An antibody Fv against a PX domain-containing protein

The surface covered by this antibody was a patch of helices and loops on a chordate PX domain-containing protein. One helix offered aromatic and aliphatic side chains interspersed with aspartates, while the nearby loops presented a glutamine, basic residues and exposed backbone. Every structure and outcome described here came from computation, and nothing was measured at the bench.

The target sequence was: MLSHSVLDANVVDVEKRRNPSKHYVYIIKVTWSDSTCQTIYRRYSKFFDLQMQLLDKFPIEGGQKDPKQRIIPFLPGKILFRRSHIRDVAVKRLRPIDDYCRALVKLPPHISQCDEVFQFFEARPEDLNPPKE

The starting Fv was: VH: QVQLVQSGAEVKKPGASVKVSCKGSGYYFANHNMHWVRQAPGQRLEWIGEINPKSGKTKYNQKFKGRVTLTVDISASTAYMELSSLRSEDTAVYYCARLLFTGTKYTIFGIWGQGTLVTVSS VL: DVVMTQSPLSLPVTPGEPASISCRSSQSVMDIDGINYLNWYLQKPGQSPQLLIYGASKRASGVPDRFSGSGSGTDFTLKISRVEAEDVGVYYCMQVFQIPYTFGQGTKVEIK

A model of the two together, with the target as the first chain:
């Protein structure tokens, strides 16, 4: 698309959601090439989906053949939590997920501007009118 | 390209053992766990077990009652599945399958061998 | 063991028509992070299984966009928007949430 691409993405906080069940979303400030800024909300599973899609699409840059060739950032791993404190897990991931987003958008254009990355950062209707919970 | 090439078809009598090989190429063999899956005629696919080539650690489906042994030879880039005390119901096509990704805890069989038919008959 | 149940088990289709396959698990295969440990495979006649969908909804590289997966927890669906002759074969859902990993019975898609 000639209109814009993601210049910067920063994760600034986490926020509780209840639908369809209790979980947390990361609040992401996205800066586009046309200087517009948008706030979007993504739960961890969406980052996980994106990472799997990127490793599938770019196996060389994902280090799947030779680890020394990896340039795709590592997504923060699952934190096994024996107690039901999902907020604590979400908060502990905040800085590492911010680092992930910032590194991702700085990758070479064939990765950072691929459809999967664009679609991940593209605002959805629910981002424009977030649920009040 | 990444390939898994399995050994040829086998015919065995009940009580015997079979050892199926799976040679991997086009990747660093030790970096990816190898899984084994079988399919009896007209039946669903059935997971047998997995092996980590670096550590040698295995996990097995208890359904096989300790009759299965998974091993690797890293220098030959080859995984092996041995099934002992064969029964007629062990007649199946046996597949090796490699995980699609490293560094995740999500199991995805992205690369499959061509399958090895094992026939157990009197 | 987690039991995976597919329906229908046989699905004759006319080329160009949509197809829908259901998969239900005996317990949730979704973790605390909302990740669904559910994959879909196609086994064409005389071939090894091939990956179609992982994580309930993500198409594997090289899989045509007429294939889509949806669902969460215990109920999952694979859809083919326009069935082509090359889509014939047996479709399997597979849970990878816990050992032993288990497959559905399979759904045989064939041209009627």
């Amino acid at each position: 698309m000639l209109s814009h691409s993601v210049l910067d993405a920063n994760v600034v906080d986490v926020e509780k959601r209840r639908n369809p069940s209790k979980h947390y979303v990361y609040i992401i400030k996205v800066t586009w090439s046309d200087s517009t800024c948008q706030t979007i909300y993504r739960r961890y599973s969406k980052f996980f989906d994106l990472q799997m899609q990127l490793l599938d699409k770019f196996p060389i840059e994902g280090g799947q053949k030779d680890p020394k060739q990896r340039i795709i950032p590592f997504l923060p791993g699952k934190i096994l939590f024996r107690r039901s404190h999902i907020r604590d897990v979400a908060v502990k991931r905040l800085r590492p997920i911010d680092d992930y987003c910032r590194a991702l958008v700085k990758l070479p254009p064939h990765i950072s501007q691929c459809d999967e990355v664009f679609q991940f950062f593209e605002a959805r209707p629910e981002d424009l009118n977030p649920p009040k919970e | 390209q990444v390939q898994l090439v399995q050994s040829g078809a086998e015919v065995k009598k009940p009580g015997a053992s079979v050892k199926v090989s799976c040679k991997g190429s086009g990747y660093y063999f030790a970096n990816h766990n190898m899984h084994w899956v079988r399919q009896a005629p007209g039946q669903r696919l059935e997971w047998i077990g997995e092996i980590n080539p670096k550590s040698g650690k295995t996990k097995y489906n208890q359904k096989f009652k300790g009759r299965v042994t998974l091993t690797v030879d890293i220098s030959a880039s080859t995984a092996y599945m041995e099934l002992s005390s064969l029964r007629s119901e062990d007649t199946a096509v046996y597949y090796c399958a490699r995980l699609l990704f490293t560094g995740t805890k999500y199991t995805i069989f992205g690369i499959w061998g061509q399958g090895t038919l094992v026939t157990v008959s009197s | 063991d987690v039991v995976m149940t597919q329906s229908p088990l046989s699905l004759p289709v006319t080329p160009g028509e949509p197809a829908s396959i259901s998969c239900r698990s005996s317990q949730s295969v979704m973790d605390i992070d909302g990740i669904n440990y559910l994959n879909w495979y196609l086994q064409k006649p005389g071939q090894s299984p091939q990956l179609l969908i992982y994580g309930a909804s993500k198409r594997a590289s090289g899989v045509p966009d007429r294939f889509s997966g949806s669902g969460s927890g215990t109920d999952f669906t694979l859809k083919i928007s326009r069935v082509e002759a090359e889509d014939v074969g047996v479709y399997y859902c597979m849970q990878v949430f816990q050992i032993p990993y288990t497959f559905g019975q399979g759904t045989k898609v064939e041209i009627k």

HC and LC mark the antibody's heavy and light chains, each numbered sequentially rather than by an antibody scheme. At the start, CDR-H3 lay against target Phe48, Met52, Leu55, Asp56 and Gln64. CDR-L1 covered target Tyr44, Ser45 and Phe48 and formed salt bridges with target Lys78 and Arg93. Each trial was built on, and compared with, the best design so far, called the current lead.

Trial 1 made the substitution HC Thr102Asn in CDR-H3, which was predicted to be neutral. Both residues hydrogen-bonded to target Gln64 through their backbone, a contact that can survive a change of side chain. A bond from HC His32 to the backbone of that glutamine disappeared at no evident cost. The starting design remained the current lead.

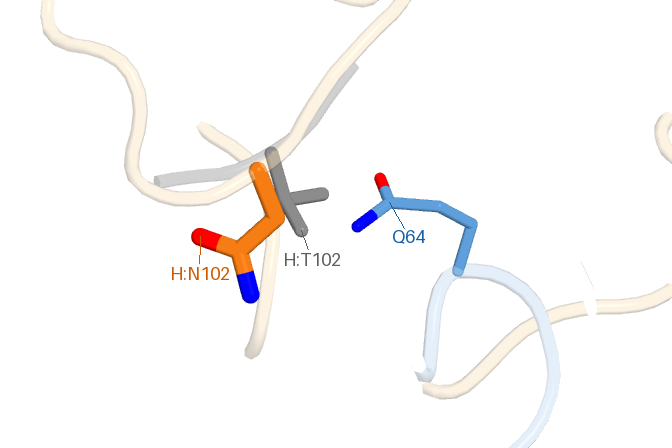
HC Thr102Asn beside target Gln64, with the old side chain in gray, the new one in orange and the target in blue. The close-ups each come from a single predicted structure, whose polar contacts are dashed; only those that persist from model to model count as bonds in the text.

Trial 2 combined HC His32Phe with HC Thr102Ser, and the modelled interaction got stronger. In CDR-H1, the phenylalanine gave up the histidine's hydrogen bond to the backbone of target Gln64 and only grazed that residue. The serine, with its small hydroxyl side chain, kept the backbone bond to the glutamine and added a side-chain bond. This trial alone could not divide the credit, and both substitutions were carried forward.

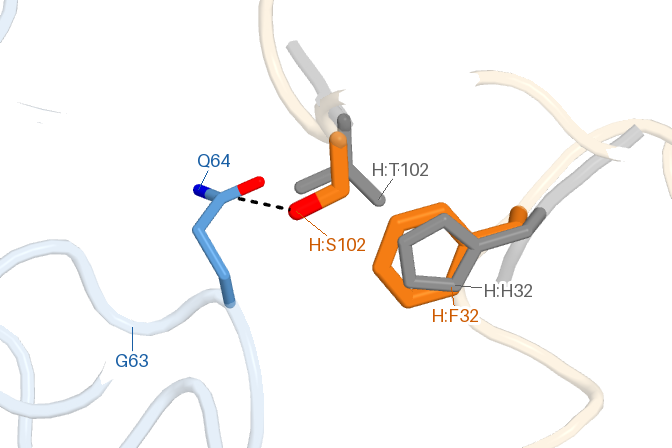
HC His32Phe and HC Thr102Ser with target Gly63 and Gln64.

In trial 3, LC Arg59Tyr left predicted binding about the same. The arginine, in CDR-L2, had only brushed target Asp56, and the tyrosine found no lasting partner. The positive charge apparently contributed little from the rim of the interface, and the substitution was not kept.

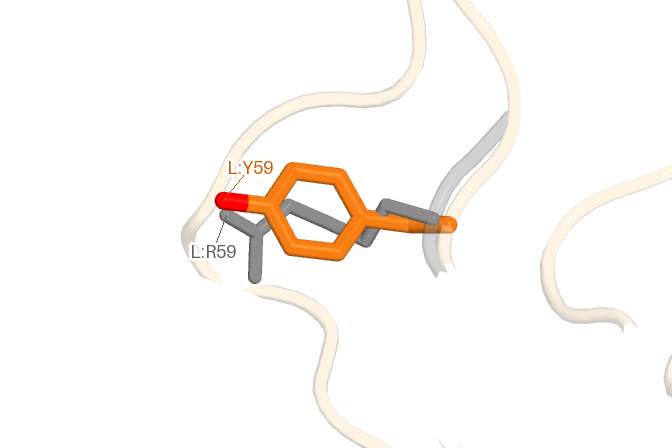
LC Arg59Tyr, with no target residue near enough to be drawn.

Trial 4, the reversion HC Ser102Thr, was predicted to be neutral. The side-chain hydrogen bond to target Gln64 went, while the backbone bond stayed. That suggested the serine's extra bond was worth little, and that HC Phe32 had mattered more in trial 2 than its light contact implied. The current lead kept its serine.

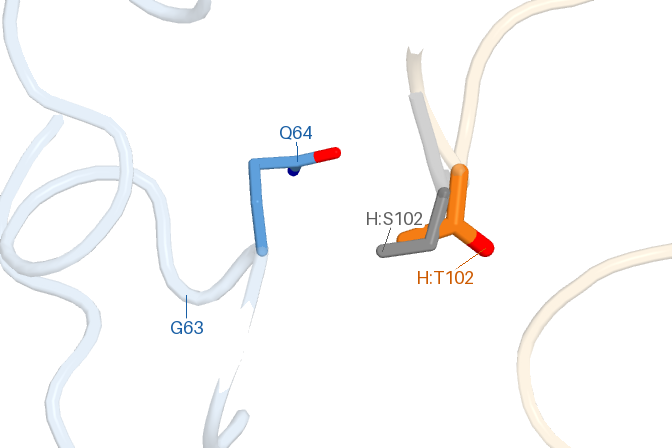
HC Ser102Thr next to target Gly63 and Gln64.

Trial 5 paired LC Asp33Tyr with LC Ile35Arg in CDR-L1, and the variant was predicted to bind far worse. The aspartate had formed a salt bridge with target Arg93, rested against target Tyr44 and bonded through its backbone to target Arg43. The isoleucine had covered target Tyr44, Ser45 and Phe48. The variant could not be placed reliably on the target, so its contacts were unknown. Removing an acid beside an arginine and putting a charge on an aromatic patch were both plausible causes. The pair was discarded.

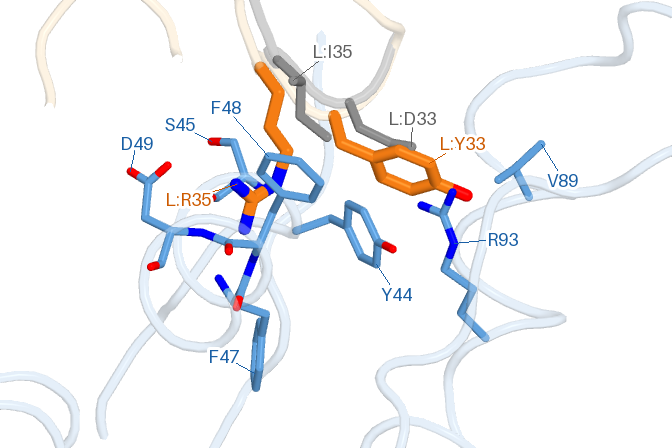
LC Asp33Tyr and LC Ile35Arg laid onto the earlier design's pose, near target Tyr44, Ser45, Phe48 and Arg93.

Trial 6 introduced HC Phe101His and LC Lys58His, and the modelled interaction hardly changed in strength. HC His101 still lay against target Met52, Leu55 and Gln64, and it hydrogen-bonded to target Asp56 where the phenylalanine had simply packed. LC His58 replaced a salt bridge to target Asp49 with a hydrogen bond. Elsewhere, target Asp56 exchanged LC Ser61 for LC Tyr54 as a partner, and HC Phe32 settled against target Gln64. Gains and losses may have cancelled, and neither histidine was retained.

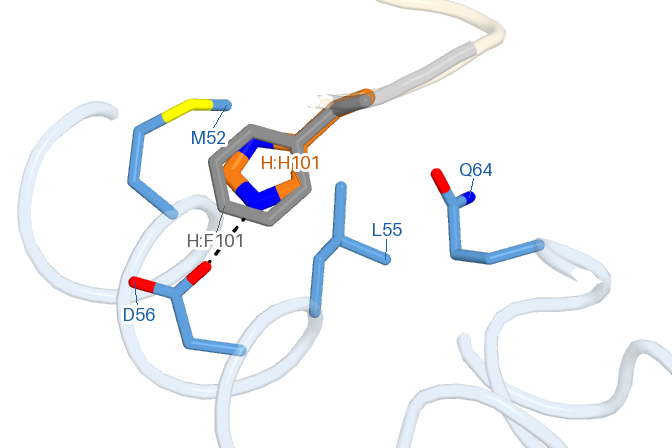
HC Phe101His among target Met52, Leu55, Asp56 and Gln64.

In trial 7, HC Lys105Glu was predicted to be beneficial. The lysine, in CDR-H3, had made no consistent contact. The glutamate lay along target Gly77, Lys78 and Ile79 and hydrogen-bonded to the backbone of the latter two. A carboxylate is a good acceptor for exposed backbone amides, and reversing the charge probably also suited the neighbourhood of target Lys78. This variant became the current lead.

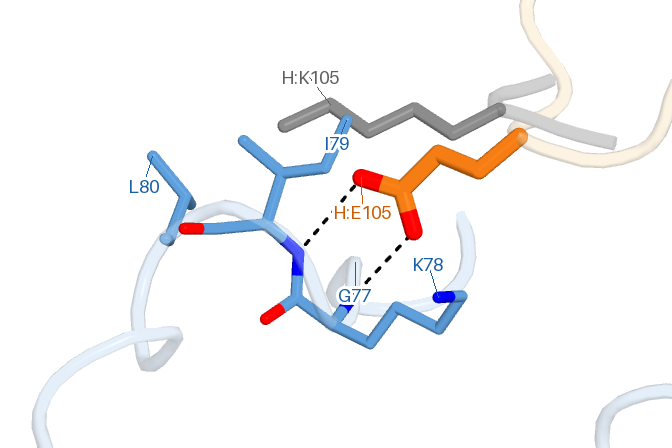
HC Lys105Glu beside target Gly77, Lys78, Ile79 and Leu80.

Trial 8 brought together HC Asn33Asp and HC Leu99Pro, and came out level by the score. Neither position, in CDR-H1 and CDR-H3 respectively, engaged the target steadily before or after, which may be why a new charge and a proline were tolerated. The current lead stood.

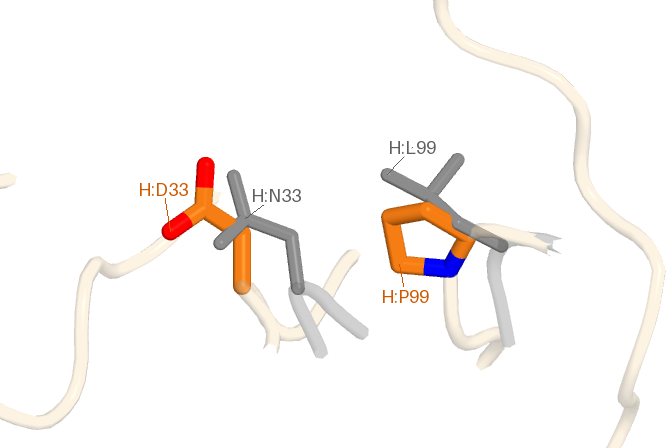
HC Asn33Asp and HC Leu99Pro, with no target residue within drawing range.

With HC Ser102Val and LC Ile35Tyr in trial 9, the modelled interaction got much weaker. The valine lost the serine's bonds to target Gln64, and its backbone bonded to target Arg70 instead. The tyrosine still touched target Phe48 but lost the isoleucine's hold on target Tyr44 and Ser45. Either substitution could have been responsible, and both were dropped. As in trial 5, a large loss accompanied a bigger residue in place of LC Ile35, hinting that this patch preferred a compact hydrophobic group.

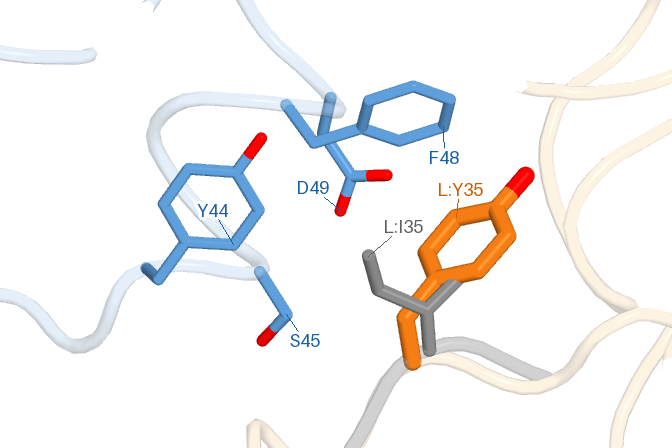
LC Ile35Tyr with target Tyr44, Ser45, Phe48 and Asp49.

Trial 10, HC Ser102Gly with HC Glu105Pro, was predicted to be deleterious. The glycine kept only the backbone bond to target Gln64. The proline leaned on target Phe48 and Lys78 but had no carboxylate to bond with the target backbone, and the salt bridge from LC Asp31 to target Lys78 also vanished. The loss of polar contacts at either site could have explained the result, and the pair was set aside.

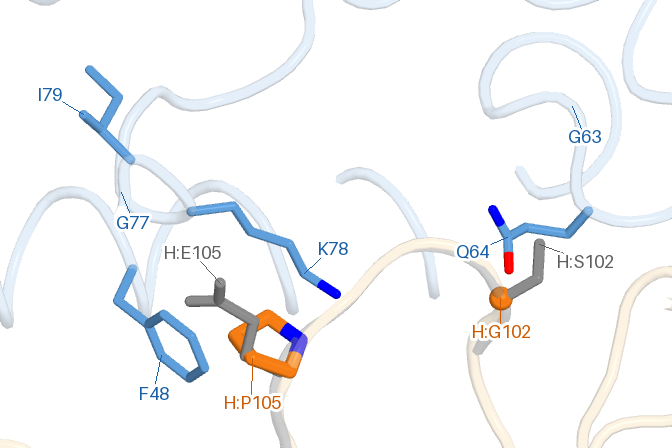
HC Ser102Gly and HC Glu105Pro near target Phe48, Gln64, Gly77, Lys78 and Ile79.

Trial 11 tested HC Tyr106Phe, which was predicted to bind about equally well. Without its hydroxyl, this CDR-H3 ring stayed on target Phe48 but no longer reached target Met52. The aromatic contact seemed to be the useful part, and the current lead was unchanged.

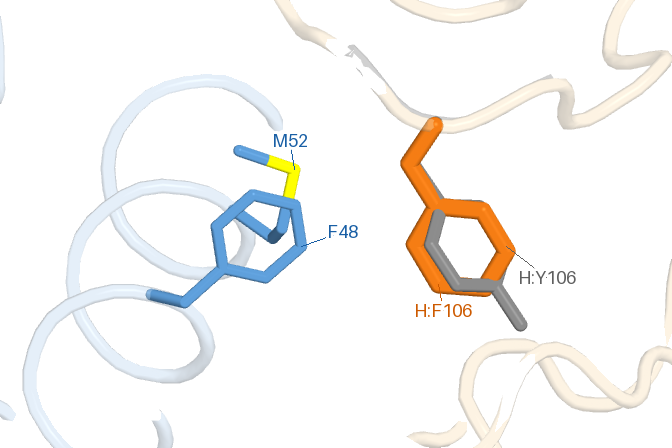
HC Tyr106Phe beside target Phe48 and Met52.

Trial 12 joined HC Phe101Tyr to HC Tyr106Phe, and the result was superior by the score. HC Tyr101 preserved the packing against target Met52, Leu55 and Asp56, gave up contact with target Gln64, and added a hydrogen bond to the aspartate. HC Phe106 behaved as before. Elsewhere, HC Asn31 gained a bond to the backbone of target Gly63 and LC Ile32 reached target Val89, while LC Ser61 lost its bond to target Asp56 and HC Glu105 its packing against target Lys78.

Since HC Tyr106Phe alone had been neutral, the new tyrosine was the likelier source of the gain. Histidine had also bonded to target Asp56 in trial 6, with no net benefit, so the advantage may have lain in combining a donor with a larger ring. Both substitutions entered the current lead.

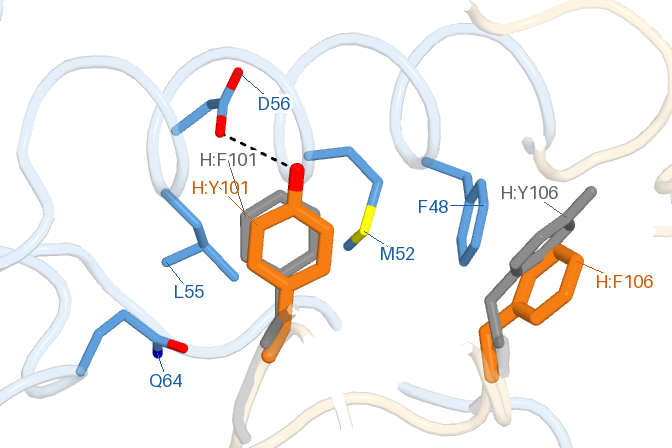
HC Phe101Tyr and HC Tyr106Phe with target Phe48, Met52, Leu55, Asp56 and Gln64.

In trial 13, LC Ile32Phe was predicted to be neutral. The isoleucine, in CDR-L1, had touched target Ile86 and Val89. The phenylalanine kept the first contact, lost the second and bonded through its backbone to target Arg43. The site appeared to accept either hydrophobic shape, and the isoleucine stayed.

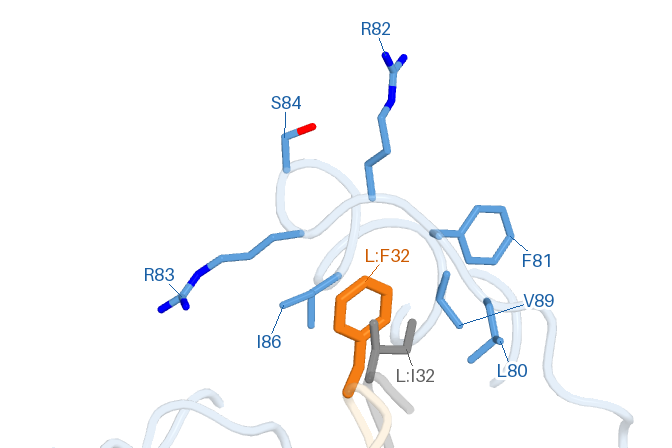
LC Ile32Phe near target Leu80 through Ser84, Ile86 and Val89.

Trial 14 made HC Leu100Thr and LC Tyr54Gly, a combination predicted to bind worse. The CDR-H3 leucine had been in marginal contact with target Gln64, and the threonine held no steady contact. The framework tyrosine had rested on target Met52, which glycine scarcely reached. The antibody shifted on the target: HC Tyr101 left that methionine, HC Ile108 and LC Lys58 moved onto it, and HC Asn31 let go of target Gly63 and Pro67. Losing the ring seemed the more likely cause, although it was not tested alone. Neither substitution was kept.

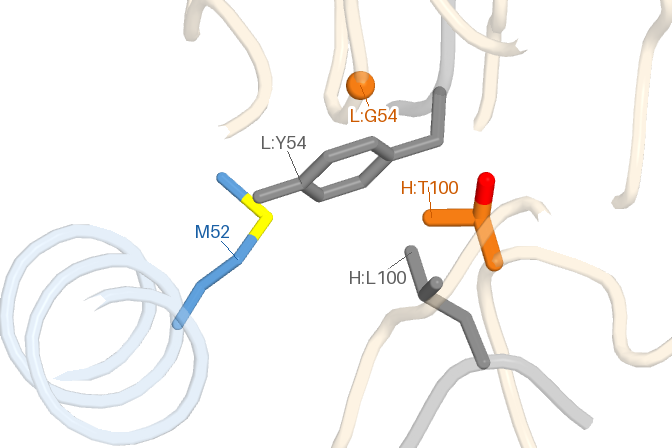
HC Leu100Thr and LC Tyr54Gly with target Met52.

Trial 15 took HC Ser102Gly by itself, and it was inferior by the score. The backbone bond to target Gln64 persisted and the side-chain bond was lost. Threonine had lacked that same bond without penalty, so a better inference was that glycine left the loop too flexible or the site underfilled. The serine was retained.

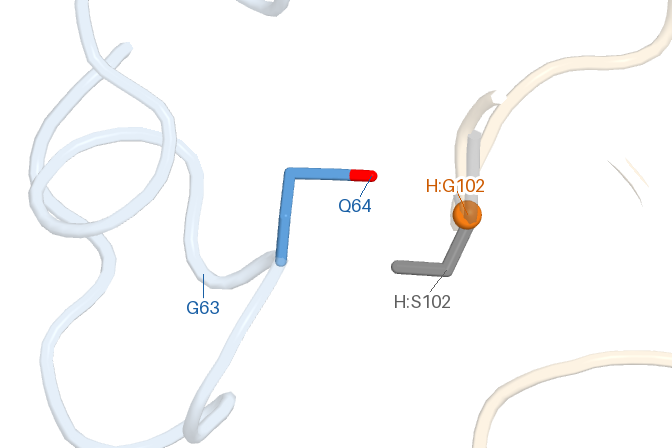
HC Ser102Gly beside target Gly63 and Gln64.

The best design overall was therefore that of trial 12, carrying HC His32Phe, Phe101Tyr, Thr102Ser, Lys105Glu and Tyr106Phe with an unchanged LC. It was predicted to bind far better than the starting Fv, and its interface was modelled with moderate confidence.

Its sequence was: VH: QVQLVQSGAEVKKPGASVKVSCKGSGYYFANFNMHWVRQAPGQRLEWIGEINPKSGKTKYNQKFKGRVTLTVDISASTAYMELSSLRSEDTAVYYCARLLYSGTEFTIFGIWGQGTLVTVSS VL: DVVMTQSPLSLPVTPGEPASISCRSSQSVMDIDGINYLNWYLQKPGQSPQLLIYGASKRASGVPDRFSGSGSGTDFTLKISRVEAEDVGVYYCMQVFQIPYTFGQGTKVEIK

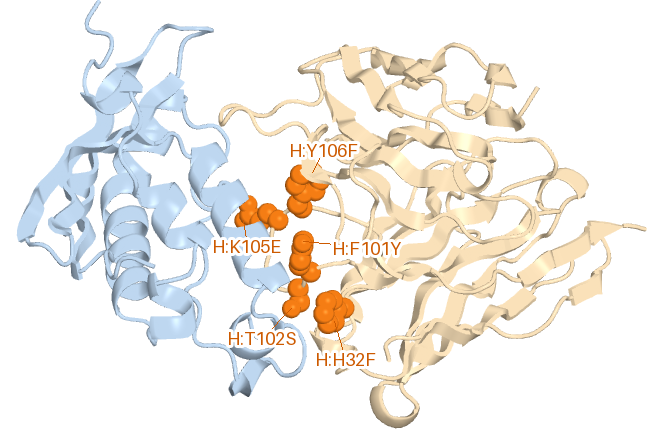
The whole final complex, with the target in pale blue, the antibody in pale orange and the side chains that differ from the start as orange spheres.

Taken together, the predictions favored aromatic rings along the target helix bearing Phe48, Met52 and Leu55: a tyrosine at HC 101 that also bonded to target Asp56, either phenylalanine or tyrosine at HC 106, and probably the tyrosine at LC 54. Beside target Gln64, they favored phenylalanine at HC 32 with a small polar residue, serine or threonine, at HC 102. The clearest single gain came from glutamate at HC 105, facing the backbone around target Lys78.

On the LC, the favored designs kept Asp31 and Asp33 opposite target Lys78 and Arg93, a hydrophobic residue at LC 32, and the compact LC Ile35 over target Tyr44 and Phe48. The predictions argued against glycine at HC 102 and lysine at HC 105. Less certainly, because these came in pairs, they also argued against valine at HC 102, proline at HC 105, removing the acid at LC 33 or the ring at LC 54, and placing a bulky or charged side chain at LC 35.